Side-chain recognition between a minibinder and a bacterial 2OG-Fe(II) oxygenase

The target is a bacterial 2OG-Fe(II) oxygenase: MSNCSLIKQNGTVFLYPNLFDETEADRLYSELLIDIDWQQEHLKIYGKNVLLPRLTAWYGEKQYTYSGIEMQPRSWTESLLIIKSRIEPLSNTHFNSVLLNLYRDGNDSVSWHSDDEPELGKNPIIGSVSFGATRRFSLKHRYDRNLKRIDVELTHGSFLLMAEETQHYWLHQIPKTKKSTTPRINLTFRMIH

The starting design is a helical minibinder of 63 residues: VTEEEFEELRKFAKFLVKNYGDGDDDGDNEEEVEKLAEKLAEAIEDGDDEEFDKVVNKFLNKQ

Co-folded model of the target and the binder:
Amino acid sequence: MSNCSLIKQNGTVFLYPNLFDETEADRLYSELLIDIDWQQEHLKIYGKNVLLPRLTAWYGEKQYTYSGIEMQPRSWTESLLIIKSRIEPLSNTHFNSVLLNLYRDGNDSVSWHSDDEPELGKNPIIGSVSFGATRRFSLKHRYDRNLKRIDVELTHGSFLLMAEETQHYWLHQIPKTKKSTTPRINLTFRMIH
Amino acid sequence: VTEEEFEELRKFAKFLVKNYGDGDDDGDNEEEVEKLAEKLAEAIEDGDDEEFDKVVNKFLNKQ
Repeated sequence: MSNCSLIKQNGTVFLYPNLFDETEADRLYSELLIDIDWQQEHLKIYGKNVLLPRLTAWYGEKQYTYSGIEMQPRSWTESLLIIKSRIEPLSNTHFNSVLLNLYRDGNDSVSWHSDDEPELGKNPIIGSVSFGATRRFSLKHRYDRNLKRIDVELTHGSFLLMAEETQHYWLHQIPKTKKSTTPRINLTFRMIH
Repeated sequence: VTEEEFEELRKFAKFLVKNYGDGDDDGDNEEEVEKLAEKLAEAIEDGDDEEFDKVVNKFLNKQ
């Protein structure tokens, strides 16, 4: 079965909607909720204490700065290693880090951005695994406003792979929704250089 | 502000846009971040704590 990129130029984005079947996805979801050391991070700047509007956790081998917050990694858990070993062959790379985000309900979101931190290198490969509630994932081109926005659903047990120059030319987001009232876990695997 | 201080403001602006932005903006995300960092830097240079707070709270409160 061939898998075609969701974008036709300036990068590649593949979606594997059922990489983990429902039984395995349910097990991993439950294990991650219990085993991950979920934190609500904050940023202090100029006398303000601003909370990240979701729970997060950082696992892996190297320190990483995300959204202006320095994150201290914890060592891989068994569940994380299972997920990592499943996605690495599809990605043709090694991942040394994962950022987990817990979207508690449809009000938790992330607006348009790209994964362009210098530590990721020039053309980072980003592996995104989802468990729990389905959320919309949107892509838009940074420069060519004539290209239509691309919307896909990140379902329970799905894997999204972003590669090549995608982070230079495309922005992505998870918009808010009134339809989702249950949590979603996202695991964003990266290679930190 | 110094170049180092501006870089910290750019990181903060990126955080605000990424985590509290509404997603309807048709503009370049990087341009929005830069404009916000410039606005915050100007408020700091003018000693205008009220303007700084107003700019930040626009994102946090979504009023």

On the target, one part of the site is largely nonpolar, formed by Leu43, Ile45, Tyr46 and the run from Val50 to Pro53. Another, from Ser109 to His113 and Gln173 to Lys176, offers hydrogen-bonding groups, while Arg54, Asp116, Arg142 and Arg145 supply charge.

All structures and binding outcomes here are computed predictions, not measurements. Each trial edits the template, meaning the best design so far, and is compared with it.

Trial 1 changes Tyr20 to His in helix 1 and Asn61 to Ala in helix 3. The predicted effect is negative, and the edits are dropped. Neither this variant nor the starting design can be placed reliably on the target, so contacts offer no explanation.

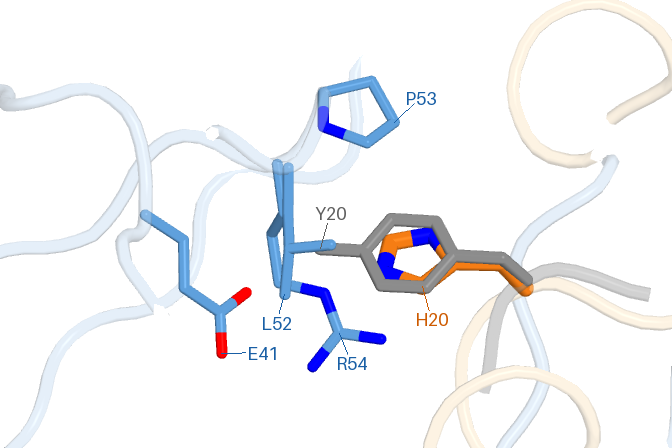
Tyr20 to His near target Glu41, Leu52, Pro53 and Arg54, with the old binder laid onto the new pose, the old side chain gray, the new orange and target residues blue. Only one of the repeated predictions is pictured each time, with dashes for its possible hydrogen bonds; the text counts only contacts that most of the models share.

Trial 2 changes Leu9 to Met, Asn19 to Gln and Tyr20 to Gln, all in helix 1. The variant is predicted to bind worse and is set aside. An aromatic ring gives way to a flexible amide, but with the placement still uncertain, the cause is unknown.

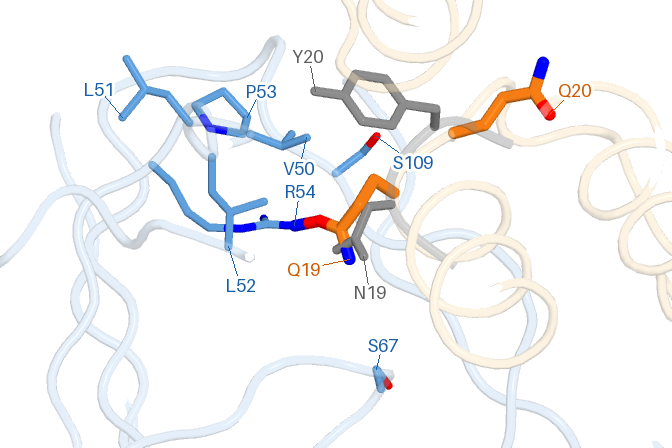
Asn19 to Gln and Tyr20 to Gln, with target Val50 through Arg54.

Trial 3 pairs Tyr20 to Phe with Glu32 to Lys in helix 2. Predicted binding is about the same, and the template stands. Removing a hydroxyl and reversing a charge leave the binder without a settled position.

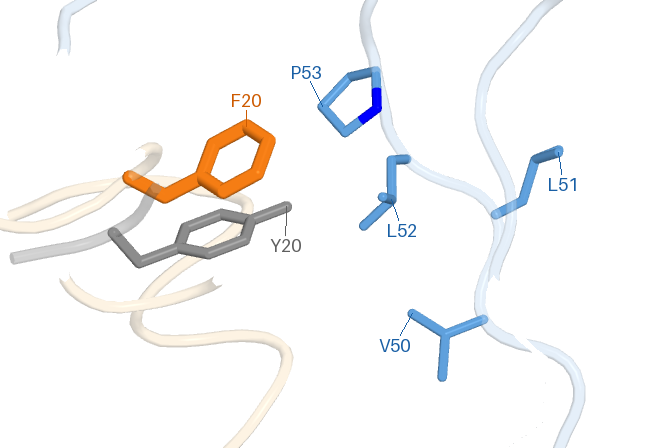
Tyr20 to Phe, with target Val50 through Pro53.

Trial 4 changes Val56 to Ile in helix 3. The predicted effect is neutral. The branched side chain grows by a carbon, no clear binding mode emerges, and valine stays.

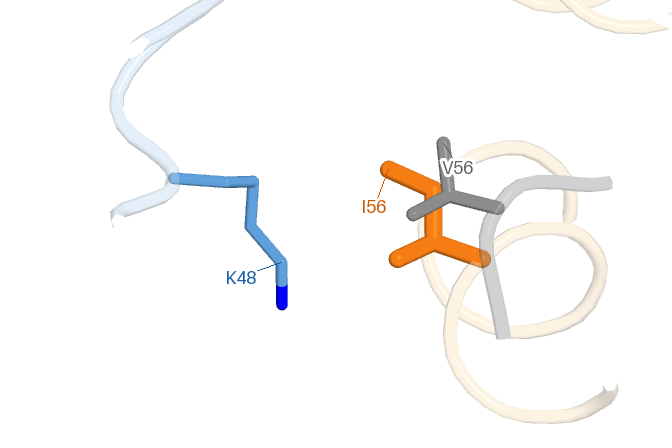
Val56 to Ile, with target Lys48.

Trial 5 changes Gly27 to Gln in the loop after helix 1. Predicted binding is essentially unchanged. Giving this position a polar side chain does not resolve how the binder sits, and the edit is not kept.

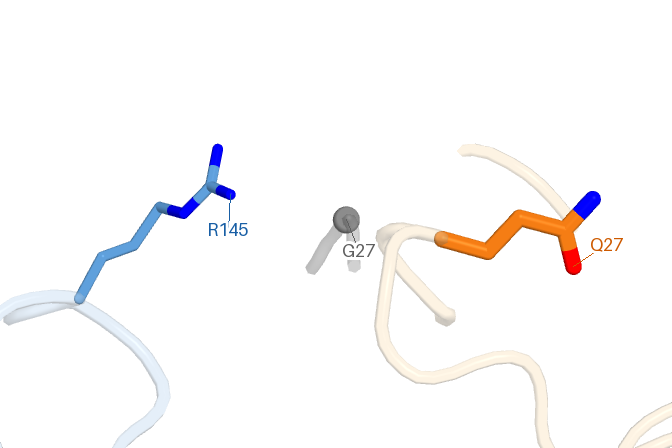
Gly27 to Gln, with target Arg145.

Trial 6 changes Asp53 to Phe in helix 3. The edit is computed to be favorable and enters the template. The aspartate had no dependable contacts, whereas the phenyl ring lies against target Lys48, Asn49 and Val50. A ring is cheaper to withdraw from water than a carboxylate, and it probably gives the binder a nonpolar anchor.

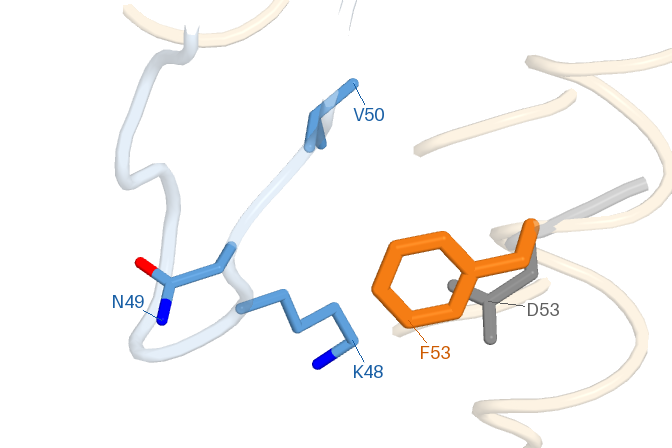
Asp53 to Phe, with target Lys48, Asn49 and Val50, and the old binder laid onto the new pose.

Trial 7 changes Gly23 to Gln in the loop, Asn29 to Tyr in helix 2 and Asn57 to Asp in helix 3. Predicted binding is stronger, and all three are carried forward. Where Gly23 only grazed the surface, Gln23 hydrogen-bonds to target Ser109, Ser111 and the Lys176 backbone, rests against Ser111, Gln173 and Pro175, and bonds through its own backbone to Trp112 and Gln173. Binder Asn29 merely brushed target Ser111, but the tyrosine meets Trp112, His113 and Leu171. Binder position 57 has no lasting contact in either form.

The binder also shifts. Its Lys14 gains a salt bridge to target Asp116 and its loop adds backbone hydrogen bonds, while its Asn19 loses a backbone bond to target Arg54 and its Tyr20 leaves target Glu41 and Leu52. The glutamine and the new tyrosine plausibly secure the polar part of the site, though no edit is tested alone.

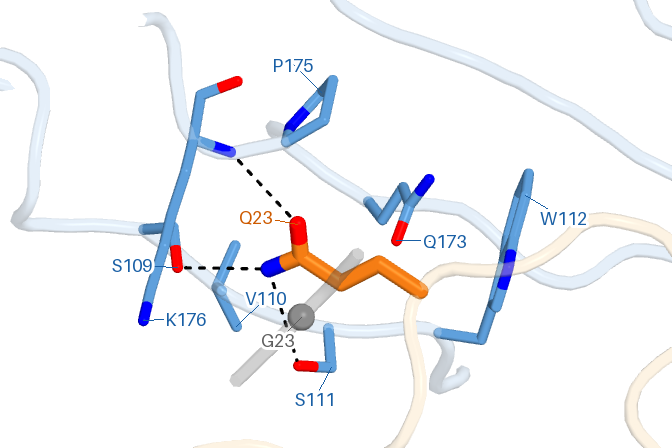
Gly23 to Gln, with target Ser109 through Trp112, Gln173, Pro175 and Lys176.

Trial 8 changes Tyr20 to Val. The variant is expected to be a far weaker binder and is discarded. The tyrosine rested on target Pro53, and with valine the binder has no reliable placement. A short, branched side chain probably cannot match the reach of a ring, and it also suits a helix less well.

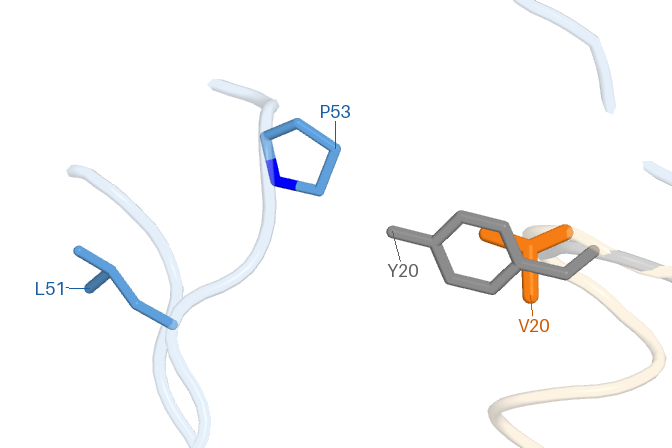
Tyr20 to Val, with target Leu51 and Pro53.

Trial 9 changes Lys11 to Glu in helix 1. The variant is predicted to bind about as well, and lysine is retained. The lysine has no persistent partner and the glutamate only skims target Ser67, which suggests that this position is too peripheral for its charge to matter.

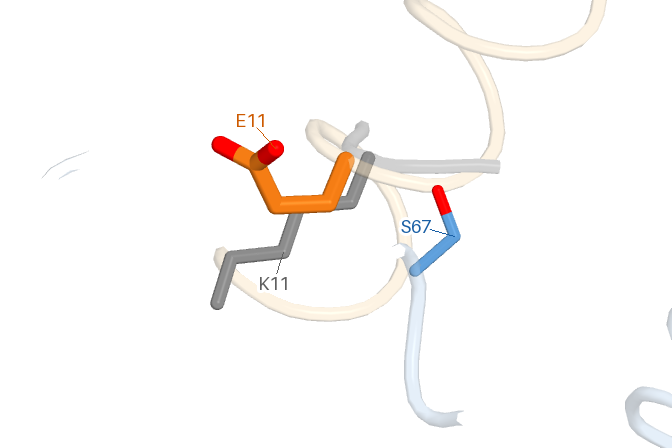
Lys11 to Glu, with target Ser67.

Trial 10 changes Glu30 to Asp and Ile44 to Leu, both in helix 2. The predicted effect is strongly positive, and both join the template. Either acid forms a salt bridge with target Arg142, and either aliphatic side chain touches target Tyr46. Elsewhere, binder Tyr29 gains contact with target Arg142, and binder Phe53 with target Gly47. A shorter acid and altered branching may let the helix seat better, but such similar contacts hardly explain so large a gain.

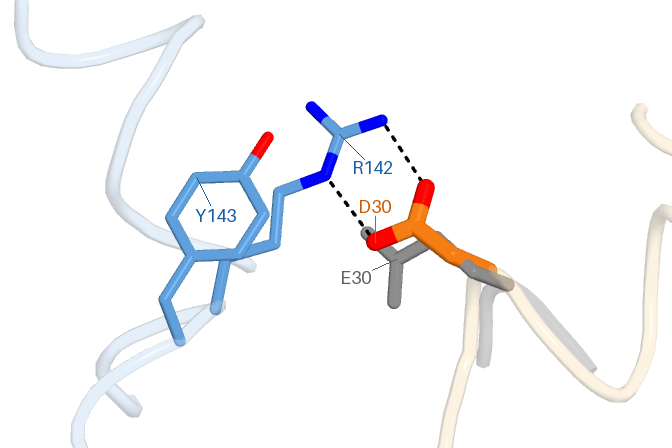
Glu30 to Asp, with target Arg142 and Tyr143.

Trial 11 changes Phe12 to Tyr and Tyr20 to His in helix 1, and Gly27 to Glu in the loop. Predicted binding is far weaker, and the template stands. Binder Phe12 lay against target Leu43, Ile45 and Val50; binder Tyr20 touched target Pro53 and bonded to the Leu51 backbone; and the glycine backbone bonded to target Lys140 and Arg145. The variant has no clear binding mode. Added polarity on the nonpolar patch or a less pliable loop could be responsible.

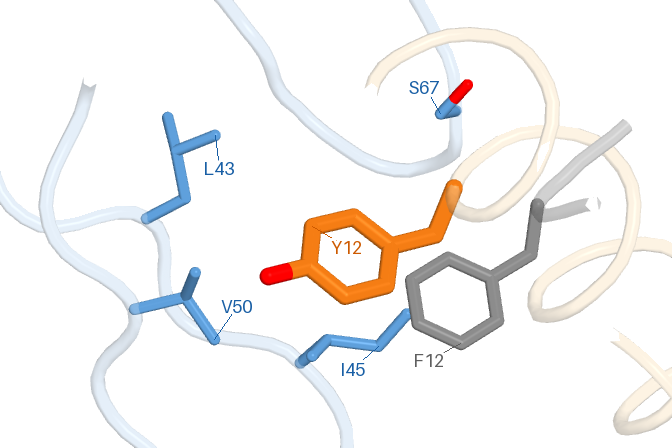
Phe12 to Tyr, with target Leu43, Ile45, Val50 and Ser67.

Trial 12 changes Tyr20 to Phe alone. The variant is predicted to bind better and becomes the template. The ring gives up its hydrogen bond to the target Leu51 backbone and its contact with Pro53, settling along Val50, Leu51 and Leu52. Binder Asn19 gains target Leu52 and binder Phe53 gains target Ile45, although the binder's Leu9 and Phe12 lose packing and its Lys14 nears the like-charged target Arg142. Nonpolar burial seems worth more here than the hydroxyl's bond. In trial 3, the lack of an anchored interface or the accompanying edit may have hidden this benefit.

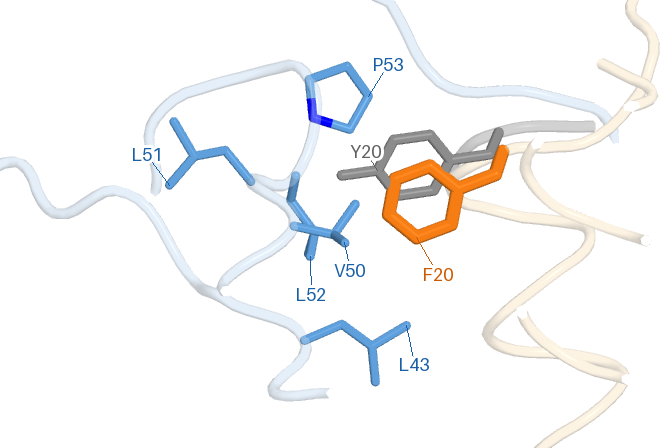
Tyr20 to Phe, with target Leu43 and Val50 through Pro53.

Trial 13 changes Gln23 to Ser in the loop and Asp49 to Ser in helix 3. The pair is computed to be unfavorable and is dropped. Binder Ser23 keeps the backbone bonds to target Trp112 and Gln173 and the contact with Pro175, but loses the bonds to Ser109, Ser111 and Lys176. Binder position 49 loses only a glancing touch on target Tyr46, so the shorter reach at position 23 is the likelier cause.

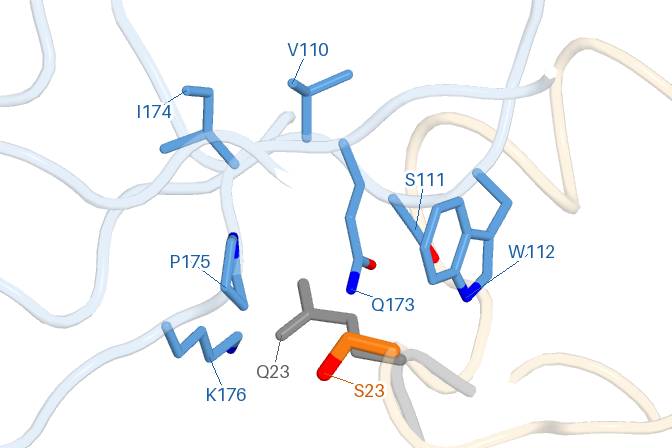
Gln23 to Ser, with target Val110 through Trp112 and Gln173 through Lys176.

Trial 14 changes Lys18 to Leu in helix 1, and Phe53 to Trp and Leu60 to Phe in helix 3. The predicted effect is strongly negative, and none is kept. The lysine, though close to positive target Arg54, lay against Val110 and His113 and shared a backbone bond with Ser111. Binder Phe53 covered target Ile45 and Tyr46, and binder Leu60 met target Val50. The variant cannot be placed with confidence. The larger rings may crowd the patch, or leucine may lack the lysine's reach.

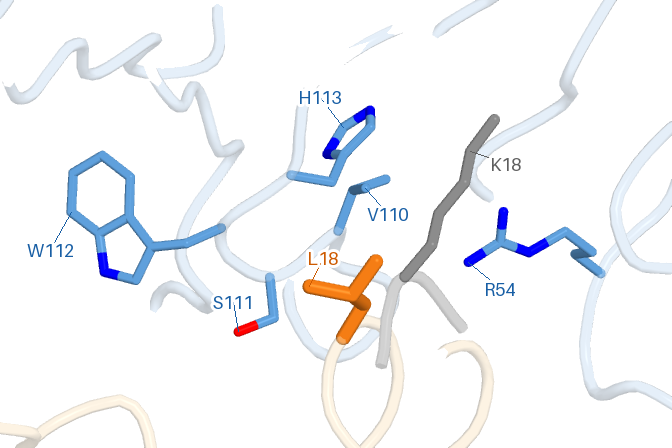
Lys18 to Leu, with target Arg54 and Val110 through His113.

Trial 15 changes Asn19 to Tyr and Phe20 to Tyr. The result is expected to be a weaker binder and is set aside. Binder position 19 trades contact with target Leu52 and a hydrogen bond to Arg54 for packing against Pro53 and Arg54. Binder Tyr20 returns to target Pro53 and the Leu51 backbone, and binder Phe53 loses target Ile45. This apparently undoes trial 12, despite added packing by the binder's Phe12 and Phe15.

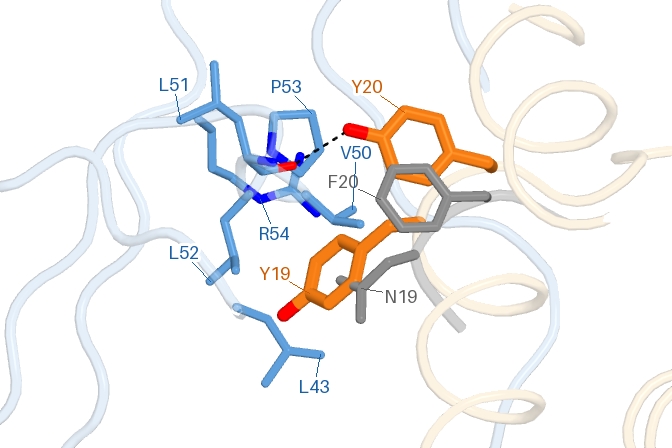
Asn19 to Tyr and Phe20 to Tyr, with target Leu43 and Val50 through Arg54.

Trial 16 changes Asn19 to Gln alone. Predicted binding is weaker, so asparagine stays. Both amides touch target Leu52 and hydrogen-bond to Arg54. Binder Phe20 loses target Leu51, hinting that the longer side chain disturbs its neighbor, but the binder's loop gains polar bonds, so the contacts do not fully explain the result.

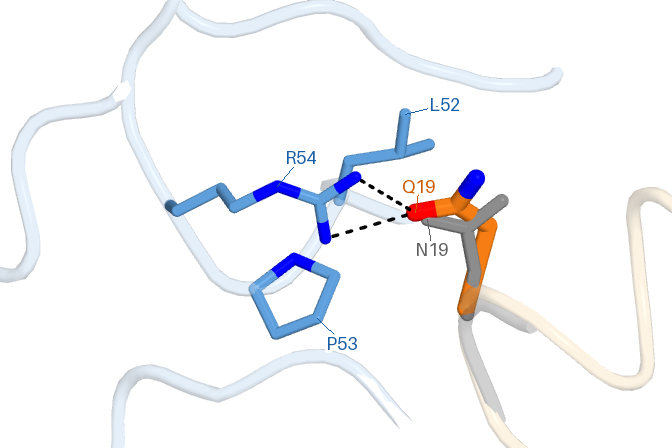
Asn19 to Gln, with target Leu52, Pro53 and Arg54.

Trial 17 changes Tyr29 to Asp in helix 2 and Asp49 to Met in helix 3. The variant is predicted to bind far worse and is discarded. The tyrosine lay against target Arg142 and Leu171, whereas binder Asp49 scarcely reached target Tyr46. No dependable placement survives. Replacing a packed ring with a small charged group is the more plausible cause, though the edits are not separated.

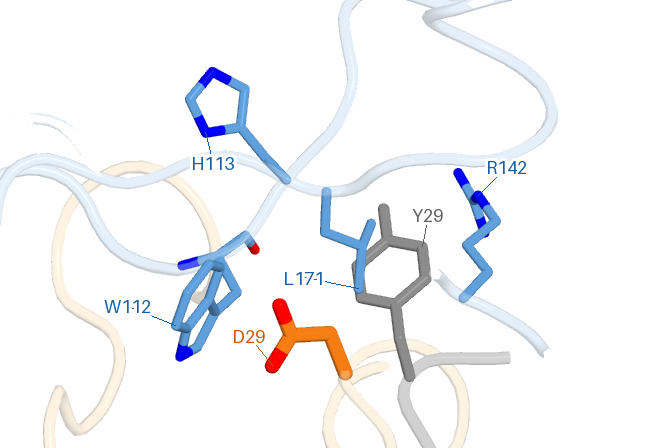
Tyr29 to Asp, with target Trp112, His113, Arg142 and Leu171.

The best design is the template from trial 12, predicted to bind far better than the start, with a confidently modelled interface. It carries the new residues Phe20, Gln23, Tyr29, Asp30, Leu44, Phe53 and Asp57: VTEEEFEELRKFAKFLVKNFGDQDDDGDYDEEVEKLAEKLAEALEDGDDEEFFKVVDKFLNKQ

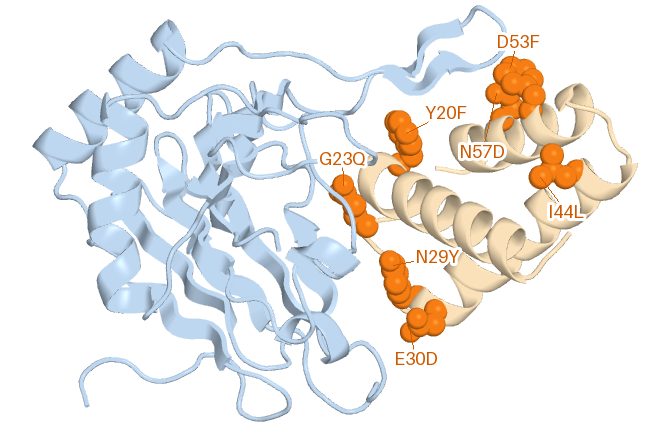
The final complex, with the target pale blue, the binder pale orange and side chains that differ from the start as orange spheres.

The predictions favor a binder that engages both parts of the site. The target's nonpolar patch takes the binder's Phe12, Phe15, Phe20, Phe53, Val56 and Leu60, with single edits supporting phenylalanine at 20 and 53, and asparagine over glutamine at 19. In the binder's loop, position 23 appears to need an amide long enough to reach target Ser109 and Ser111. Binder Tyr29 and Asp30 present a ring and a short acid to target Arg142, while binder Lys14 pairs with target Asp116.

The predictions disfavor a small side chain at binder position 20 and prefer its ring without a hydroxyl. Less certainly, because the edits come in groups, they also disfavor a more polar ring at 12, leucine at 18, serine at 23, an acid at 29 and extra bulk at 53 and 60.